The target is a PqqD family protein from Actinomycetes, possibly just one domain of it. Its site is mainly helical, bordered by strand residues and the N-terminus. The binder is an antibody Fv, numbered sequentially along each chain.

Target sequence: MRITAEPGVHTTILDDGSLFAVSPTGKVFRANPTAAAMWTAIVESDGDADQVAEAVANRYGIPGERARSDLAMLAGTLHDAQLIRWQS

Starting Fv: VH: EVQLQQSGPELVKPGASVKMSCKASGYIFLLYQMHWNKQSHGKSLEWIGYIIPYFGDTGYNHKFKGKATLTVDKSSSTAYMDVRTLTSEDSAVYYCGRETLSDKSYWGQGTTLTVSS VL: DVLMTQTPLSLPVSLGDQASISCRSSQTVYEFFDSPLLEWYLQKPGQSPKLLIYKASNRASGVPDRFSGSGSGTDFTLKISRVEAEDLGVYYCFQGGPDSYTFGGGTKLEIK

Every structure and binding effect here comes from computation, not experiment. Each mutant is built on, and compared with, the best design so far, called the template.

## Heavy-chain Q33K

Heavy-chain Q33K, in CDR-H1, is predicted to boost binding greatly. The glutamine hydrogen-bonds to target Ser69; the lysine keeps that bond and also packs against Ser69 and Met73. Nearby, heavy-chain Leu31 trades target Ile3 for His79, while heavy-chain Tyr32 and Leu101 gain packing. Lysine probably suits this spot because its long stem can cover a methionine while its tip satisfies a hydroxyl. This mutant becomes the template.

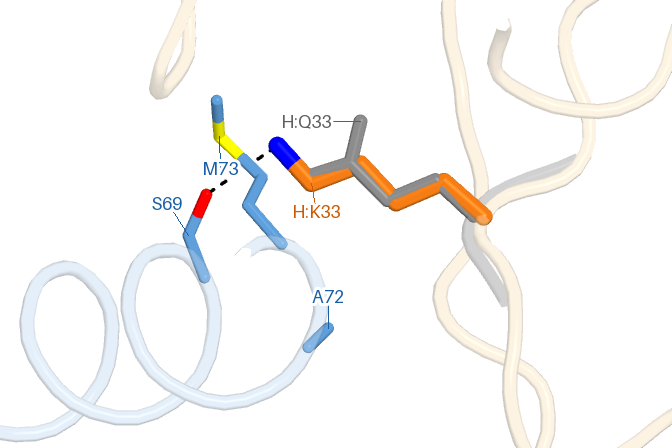
Heavy-chain Q33K beside target Ser69, Ala72 and Met73, with the old side chain gray, the new one orange and target residues blue. In every panel, a dashed line is a polar contact in that particular model; the description keeps to bonds found in a majority of the models.

## Heavy-chain D57Y

In CDR-H2, heavy-chain D57Y is expected to reduce affinity sharply. The aspartate forms a salt bridge with target Arg68. The tyrosine still lies against that arginine and reaches target Glu65, but the extra packing apparently cannot replace the charge pair. The template keeps Asp57.

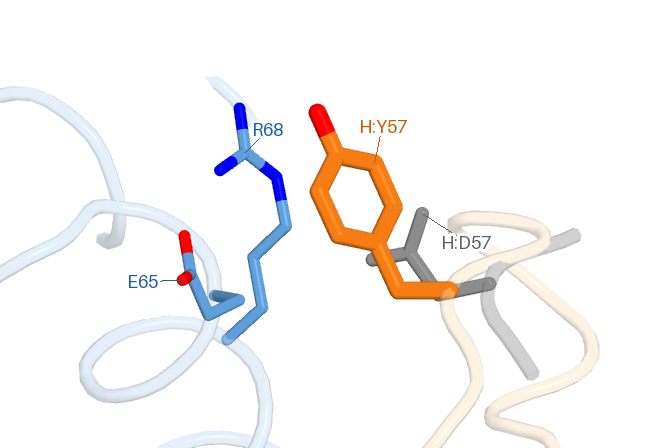
Heavy-chain D57Y with target Glu65 and Arg68.

## Heavy-chain Y54D and L101K, light-chain P98E

The mutant combining heavy-chain Y54D (CDR-H2) and L101K (CDR-H3) with light-chain P98E (CDR-L3) is far inferior by the score. Heavy-chain Tyr54 spans target Met1, Ala49, Asp50 and Trp86 and hydrogen-bonds to Asp50; the aspartate retains only Met1. Heavy-chain Lys101 holds target Met73 but gives up the leucine's contacts with Gly76 and Thr77. Light-chain Glu98 gains a salt bridge to target Arg66, while the proline's backbone bond to Ser69 disappears. Lost packing plausibly outweighs the new charge pair, though the mutations cannot be judged separately. None is kept.

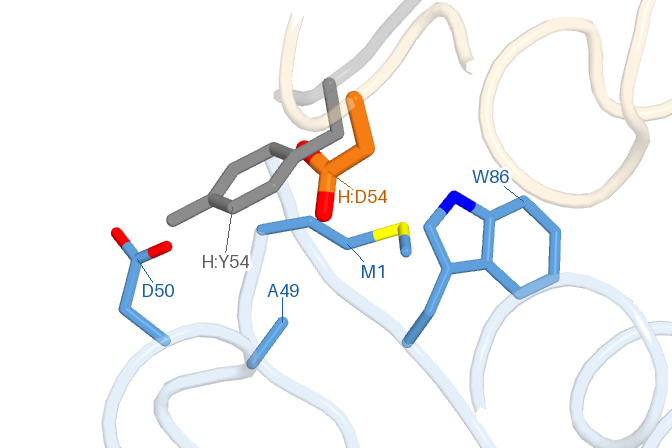
Heavy-chain Y54D with target Met1, Ala49, Asp50 and Trp86.

## Heavy-chain Y50F

Heavy-chain Y50F, in CDR-H2, leaves predicted binding essentially unchanged. The tyrosine only grazes target Ser69, and the phenylalanine makes no lasting contact, so the hydroxyl seems to contribute little. The template stays as it is.

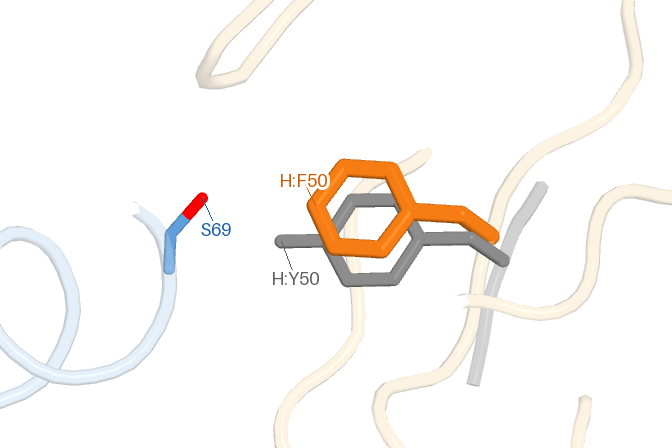
Heavy-chain Y50F with target Ser69.

## Heavy-chain L31N, light-chain F32D and D99G

Together, heavy-chain L31N (CDR-H1), light-chain F32D (CDR-L1) and light-chain D99G (CDR-L3) are computed to be highly unfavorable. Heavy-chain Leu31 sits against target Ala75, Gly76, His79 and Trp86; in a shifted pose, the asparagine meets Ala72, Gly76 and the Met73 backbone. Light-chain Phe32 covers target Met73 and Leu74, which the aspartate abandons. Light-chain Gly99 bonds through its backbone to target Glu65, where the original aspartate merely brushed Ser69. The shift also brings heavy-chain Lys33 to target Glu65, but close to the like charge of Arg66. Losing the hydrophobic anchors probably lets the Fv slide, and the mutant is dropped.

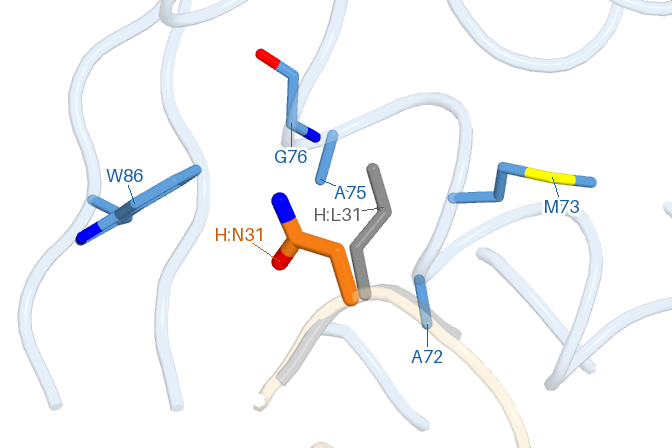
Heavy-chain L31N with target Ala72, Met73, Ala75, Gly76 and Trp86, the old binder laid onto the new pose.

## Heavy-chain F55L, light-chain Y30F and P98F

With heavy-chain F55L (CDR-H2) and light-chain Y30F (CDR-L1) and P98F (CDR-L3), the Fv is expected to be a much weaker binder. In the template, heavy-chain Phe55 nestles among target Ala49, Asp50, Arg68 and Leu71, light-chain Tyr30 touches target Met73, and light-chain Pro98 meets target Arg66 and Ser69. The mutant cannot be placed reliably on the target, so there are no new contacts to explain the loss. The template stands.

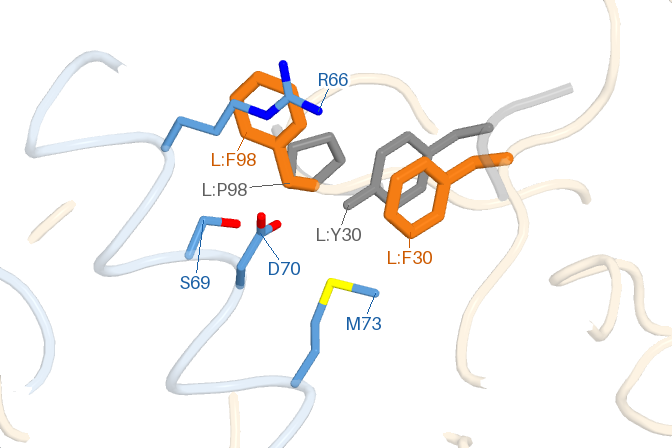
Light-chain P98F and Y30F with target Arg66, Ser69, Asp70 and Met73.

## Heavy-chain F55M

On its own, heavy-chain F55M is predicted to diminish binding severely. The methionine keeps target Arg68 but lets go of Ala49, Asp50 and Leu71, and neighboring heavy-chain Tyr54 loses its hold on target Asp50. A broad, rigid ring appears to fill this niche, and brace its neighbor, better than a flexible chain can. Phe55 stays.

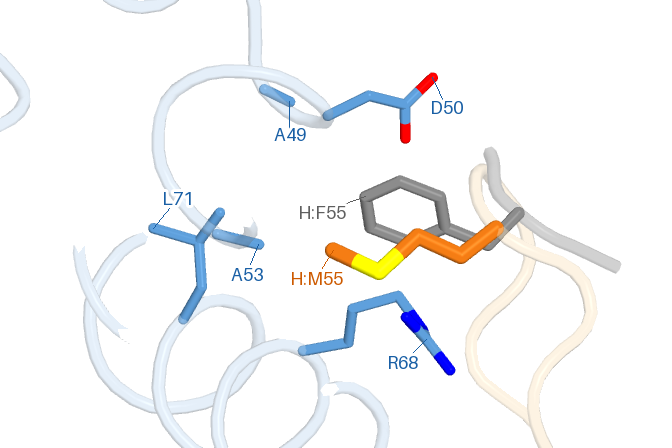
Heavy-chain F55M with target Ala49, Asp50, Ala53, Arg68 and Leu71.

## Heavy-chain F55L and L101I, light-chain F32N

Combining heavy-chain F55L and L101I with light-chain F32N gives a mutant that is greatly inferior by the score. It alters the ring beside target Leu71, the leucine over target Met73, Gly76 and Thr77, and the ring on target Met73 and Leu74. No dependable binding mode emerges. The result fits a need for heavy-chain Phe55, but any of these mutations could contribute, and all are discarded.

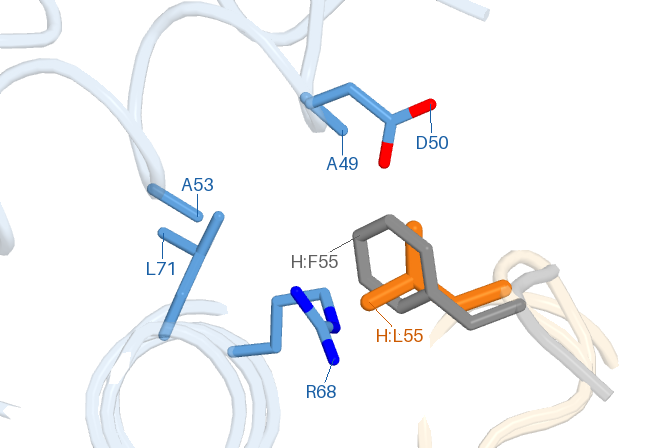
Heavy-chain F55L with target Ala49, Asp50, Ala53, Arg68 and Leu71.

## Heavy-chain I28V and L30T, light-chain V29F

Heavy-chain I28V and L30T (CDR-H1), together with light-chain V29F (CDR-L1), are expected to enhance affinity. Heavy-chain Val28 keeps the isoleucine's contact with target Trp86 but not His79. Heavy-chain Thr30 rests on target Met1, as the leucine did, and adds a hydrogen bond to Trp86. Light-chain position 29 makes no persistent contact before or after. Elsewhere, heavy-chain Tyr54 bonds to the target Met1 backbone and the light-chain Phe32 backbone to target Asn32, though some packing on Met73 is lost. The added hydrogen bonds may explain the gain, but no single mutation can be credited. All three enter the template.

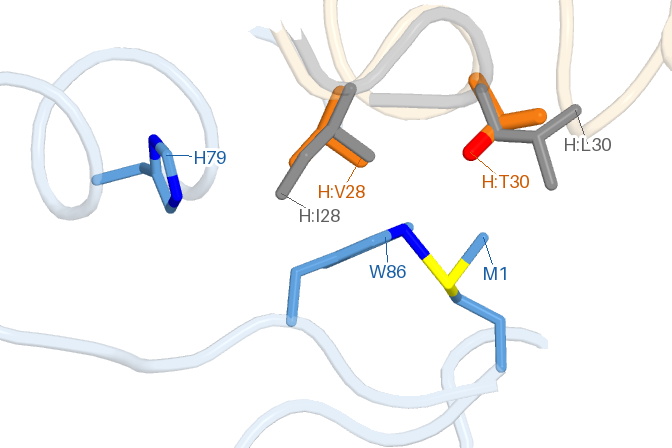
Heavy-chain I28V and L30T with target Met1, His79 and Trp86.

## Light-chain E31L

Light-chain E31L, in CDR-L1, is computed to be favorable. The glutamate offers only a backbone hydrogen bond to target Asn32. The leucine preserves it and packs against target Asp70 and Met73, while heavy-chain Lys33 and light-chain Phe32 regain Met73, at the cost of a few contacts elsewhere. The benefit likely comes from burying the methionine, and perhaps from removing a negative charge near Asp70. This mutant is the new template.

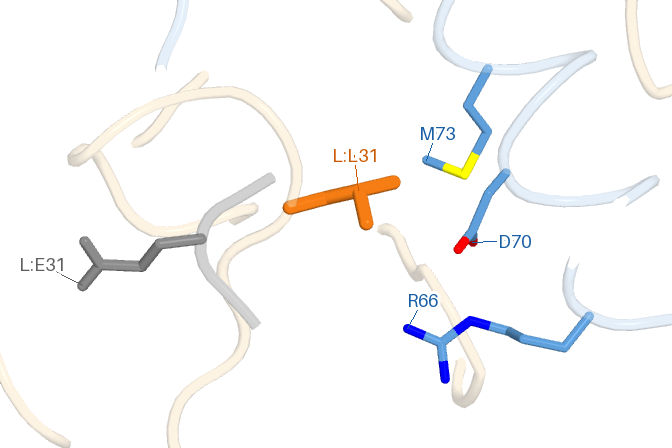
Light-chain E31L with target Arg66, Asp70 and Met73, the old binder laid onto the new pose.

## Heavy-chain Y32T

A much weaker binder is expected from heavy-chain Y32T, in CDR-H1. The tyrosine lies across target Gly76, His79 and Asp80, hydrogen-bonding to the latter two, whereas the threonine scarcely reaches Trp86. Heavy-chain Thr30 also loses its bond to target Trp86, and heavy-chain Leu31 leaves target Ala75 and Gly76. Threonine has a hydroxyl, but presumably lacks the ring needed to deliver it. Tyr32 is retained.

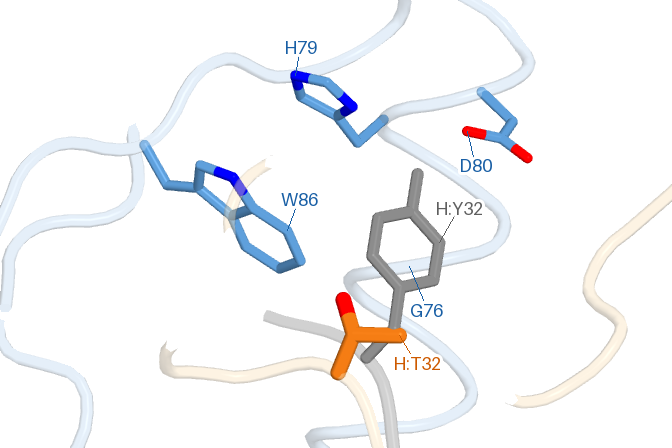
Heavy-chain Y32T with target Gly76, His79, Asp80 and Trp86.

## Heavy-chain L31D and E99V, light-chain L31M

Heavy-chain L31D and E99V (CDR-H3), with light-chain L31M, are predicted to diminish binding drastically. In the template, heavy-chain Leu31 occupies the patch by target Trp86, heavy-chain Glu99 hardly meets target Met73, and light-chain Leu31 covers target Asp70 and Met73. The mutant's placement is too uncertain to read contacts from. A carboxylate in the largely nonpolar Trp86 patch is a plausible but untested cause. Nothing carries forward.

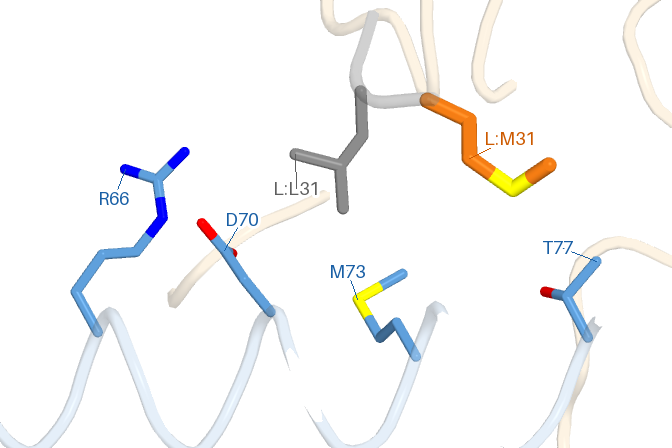
Light-chain L31M with target Arg66, Asp70, Met73 and Thr77, the mutant laid onto the earlier design's pose.

## Heavy-chain K33S

By the score, heavy-chain K33S is far inferior. The serine loses the lysine's hydrogen bond to target Ser69 and its packing on Ser69 and Met73, and just skims Ala72. Heavy-chain Thr30 and Tyr54 also release target Trp86. Taken with the original glutamine, this suggests that polarity alone is insufficient and that reach matters. Lys33 remains.

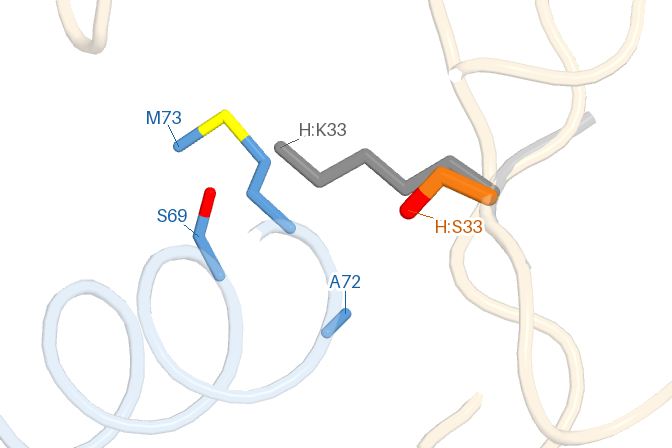
Heavy-chain K33S with target Ser69, Ala72 and Met73.

## Heavy-chain D57N, light-chain F33Y and D34L

Heavy-chain D57N plus light-chain F33Y and D34L (CDR-L1) is expected to reduce affinity. Heavy-chain Asn57 still touches target Arg68 but exchanges the salt bridge for a hydrogen bond to the Glu65 backbone. Light-chain Tyr33 hydrogen-bonds to target Thr77, yet loses the phenylalanine's packing on target Phe29 and Ala31. Light-chain position 34 only brushes target Asn32 either way. The missing charge pair echoes heavy-chain D57Y, although the lost packing may matter too. The template is unchanged.

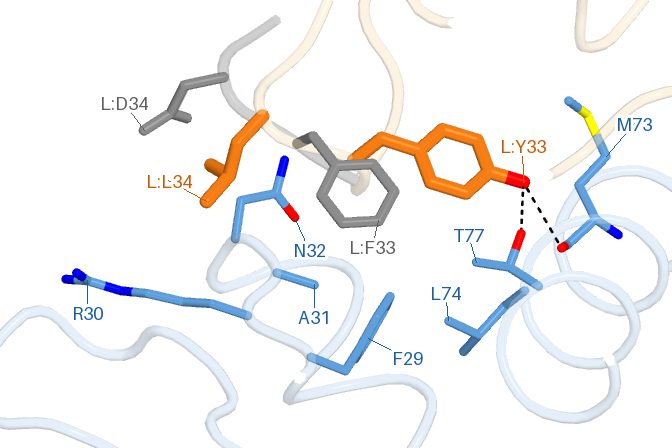
Light-chain F33Y and D34L with target Phe29, Arg30, Ala31, Asn32, Met73, Leu74 and Thr77.

## Heavy-chain L31F

Heavy-chain L31F is computed to be unfavorable. The ring keeps target Ala75 and Trp86 and extends to Met1, Ile3, Ala49 and Leu71, but leaves Gly76 and His79. Heavy-chain Thr30 and Tyr54 lose target Trp86, and light-chain Leu31 loses target Asp70. The bulkier residue seems to win its contacts at its neighbors' expense, so the leucine stays.

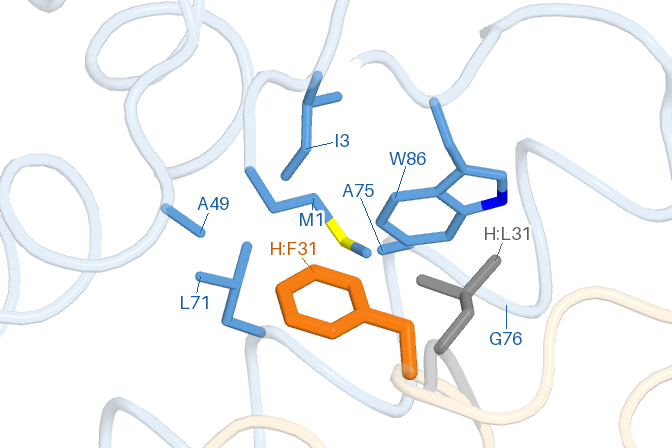
Heavy-chain L31F with target Met1, Ile3, Ala49, Leu71, Ala75, Gly76 and Trp86.

## The final design

The best design carries heavy-chain I28V, L30T and Q33K with light-chain V29F and E31L. It is predicted to bind far more strongly than the starting Fv, and its interface is modelled with confidence.

Final Fv: VH: EVQLQQSGPELVKPGASVKMSCKASGYVFTLYKMHWNKQSHGKSLEWIGYIIPYFGDTGYNHKFKGKATLTVDKSSSTAYMDVRTLTSEDSAVYYCGRETLSDKSYWGQGTTLTVSS VL: DVLMTQTPLSLPVSLGDQASISCRSSQTFYLFFDSPLLEWYLQKPGQSPKLLIYKASNRASGVPDRFSGSGSGTDFTLKISRVEAEDLGVYYCFQGGPDSYTFGGGTKLEIK

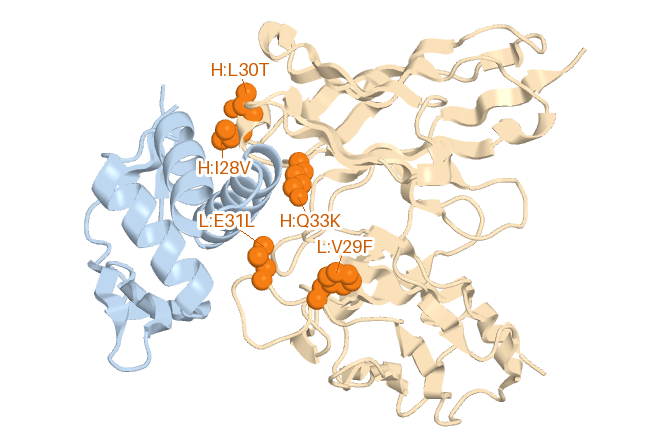
The final complex, with the target pale blue, the binder pale orange and side chains that differ from the start as orange spheres.

## What this target wants

The predictions favor enclosing target Met73, with a long lysine at heavy-chain 33 that also bonds to target Ser69 and a leucine at light-chain 31. Heavy-chain Leu101 and light-chain Phe32 complete that cover, though they were changed only in combinations.

On one flank, the models prefer tyrosine at heavy-chain 32 for target His79 and Asp80, and leucine rather than phenylalanine at heavy-chain 31 beside target Trp86. On the other, they prefer phenylalanine at heavy-chain 55 against target Leu71 and aspartate at heavy-chain 57 opposite target Arg68. Hydrogen bonds from heavy-chain Thr30 and Tyr54 also look useful, on less direct evidence.

The predictions argue against shortening heavy-chain 32 or 33, replacing the ring at heavy-chain 55, neutralizing the partner of target Arg68 and, more tentatively, putting polar or charged groups in place of hydrophobic anchors. They also argue against added bulk that displaces well-placed neighbors, even when it touches more of the target.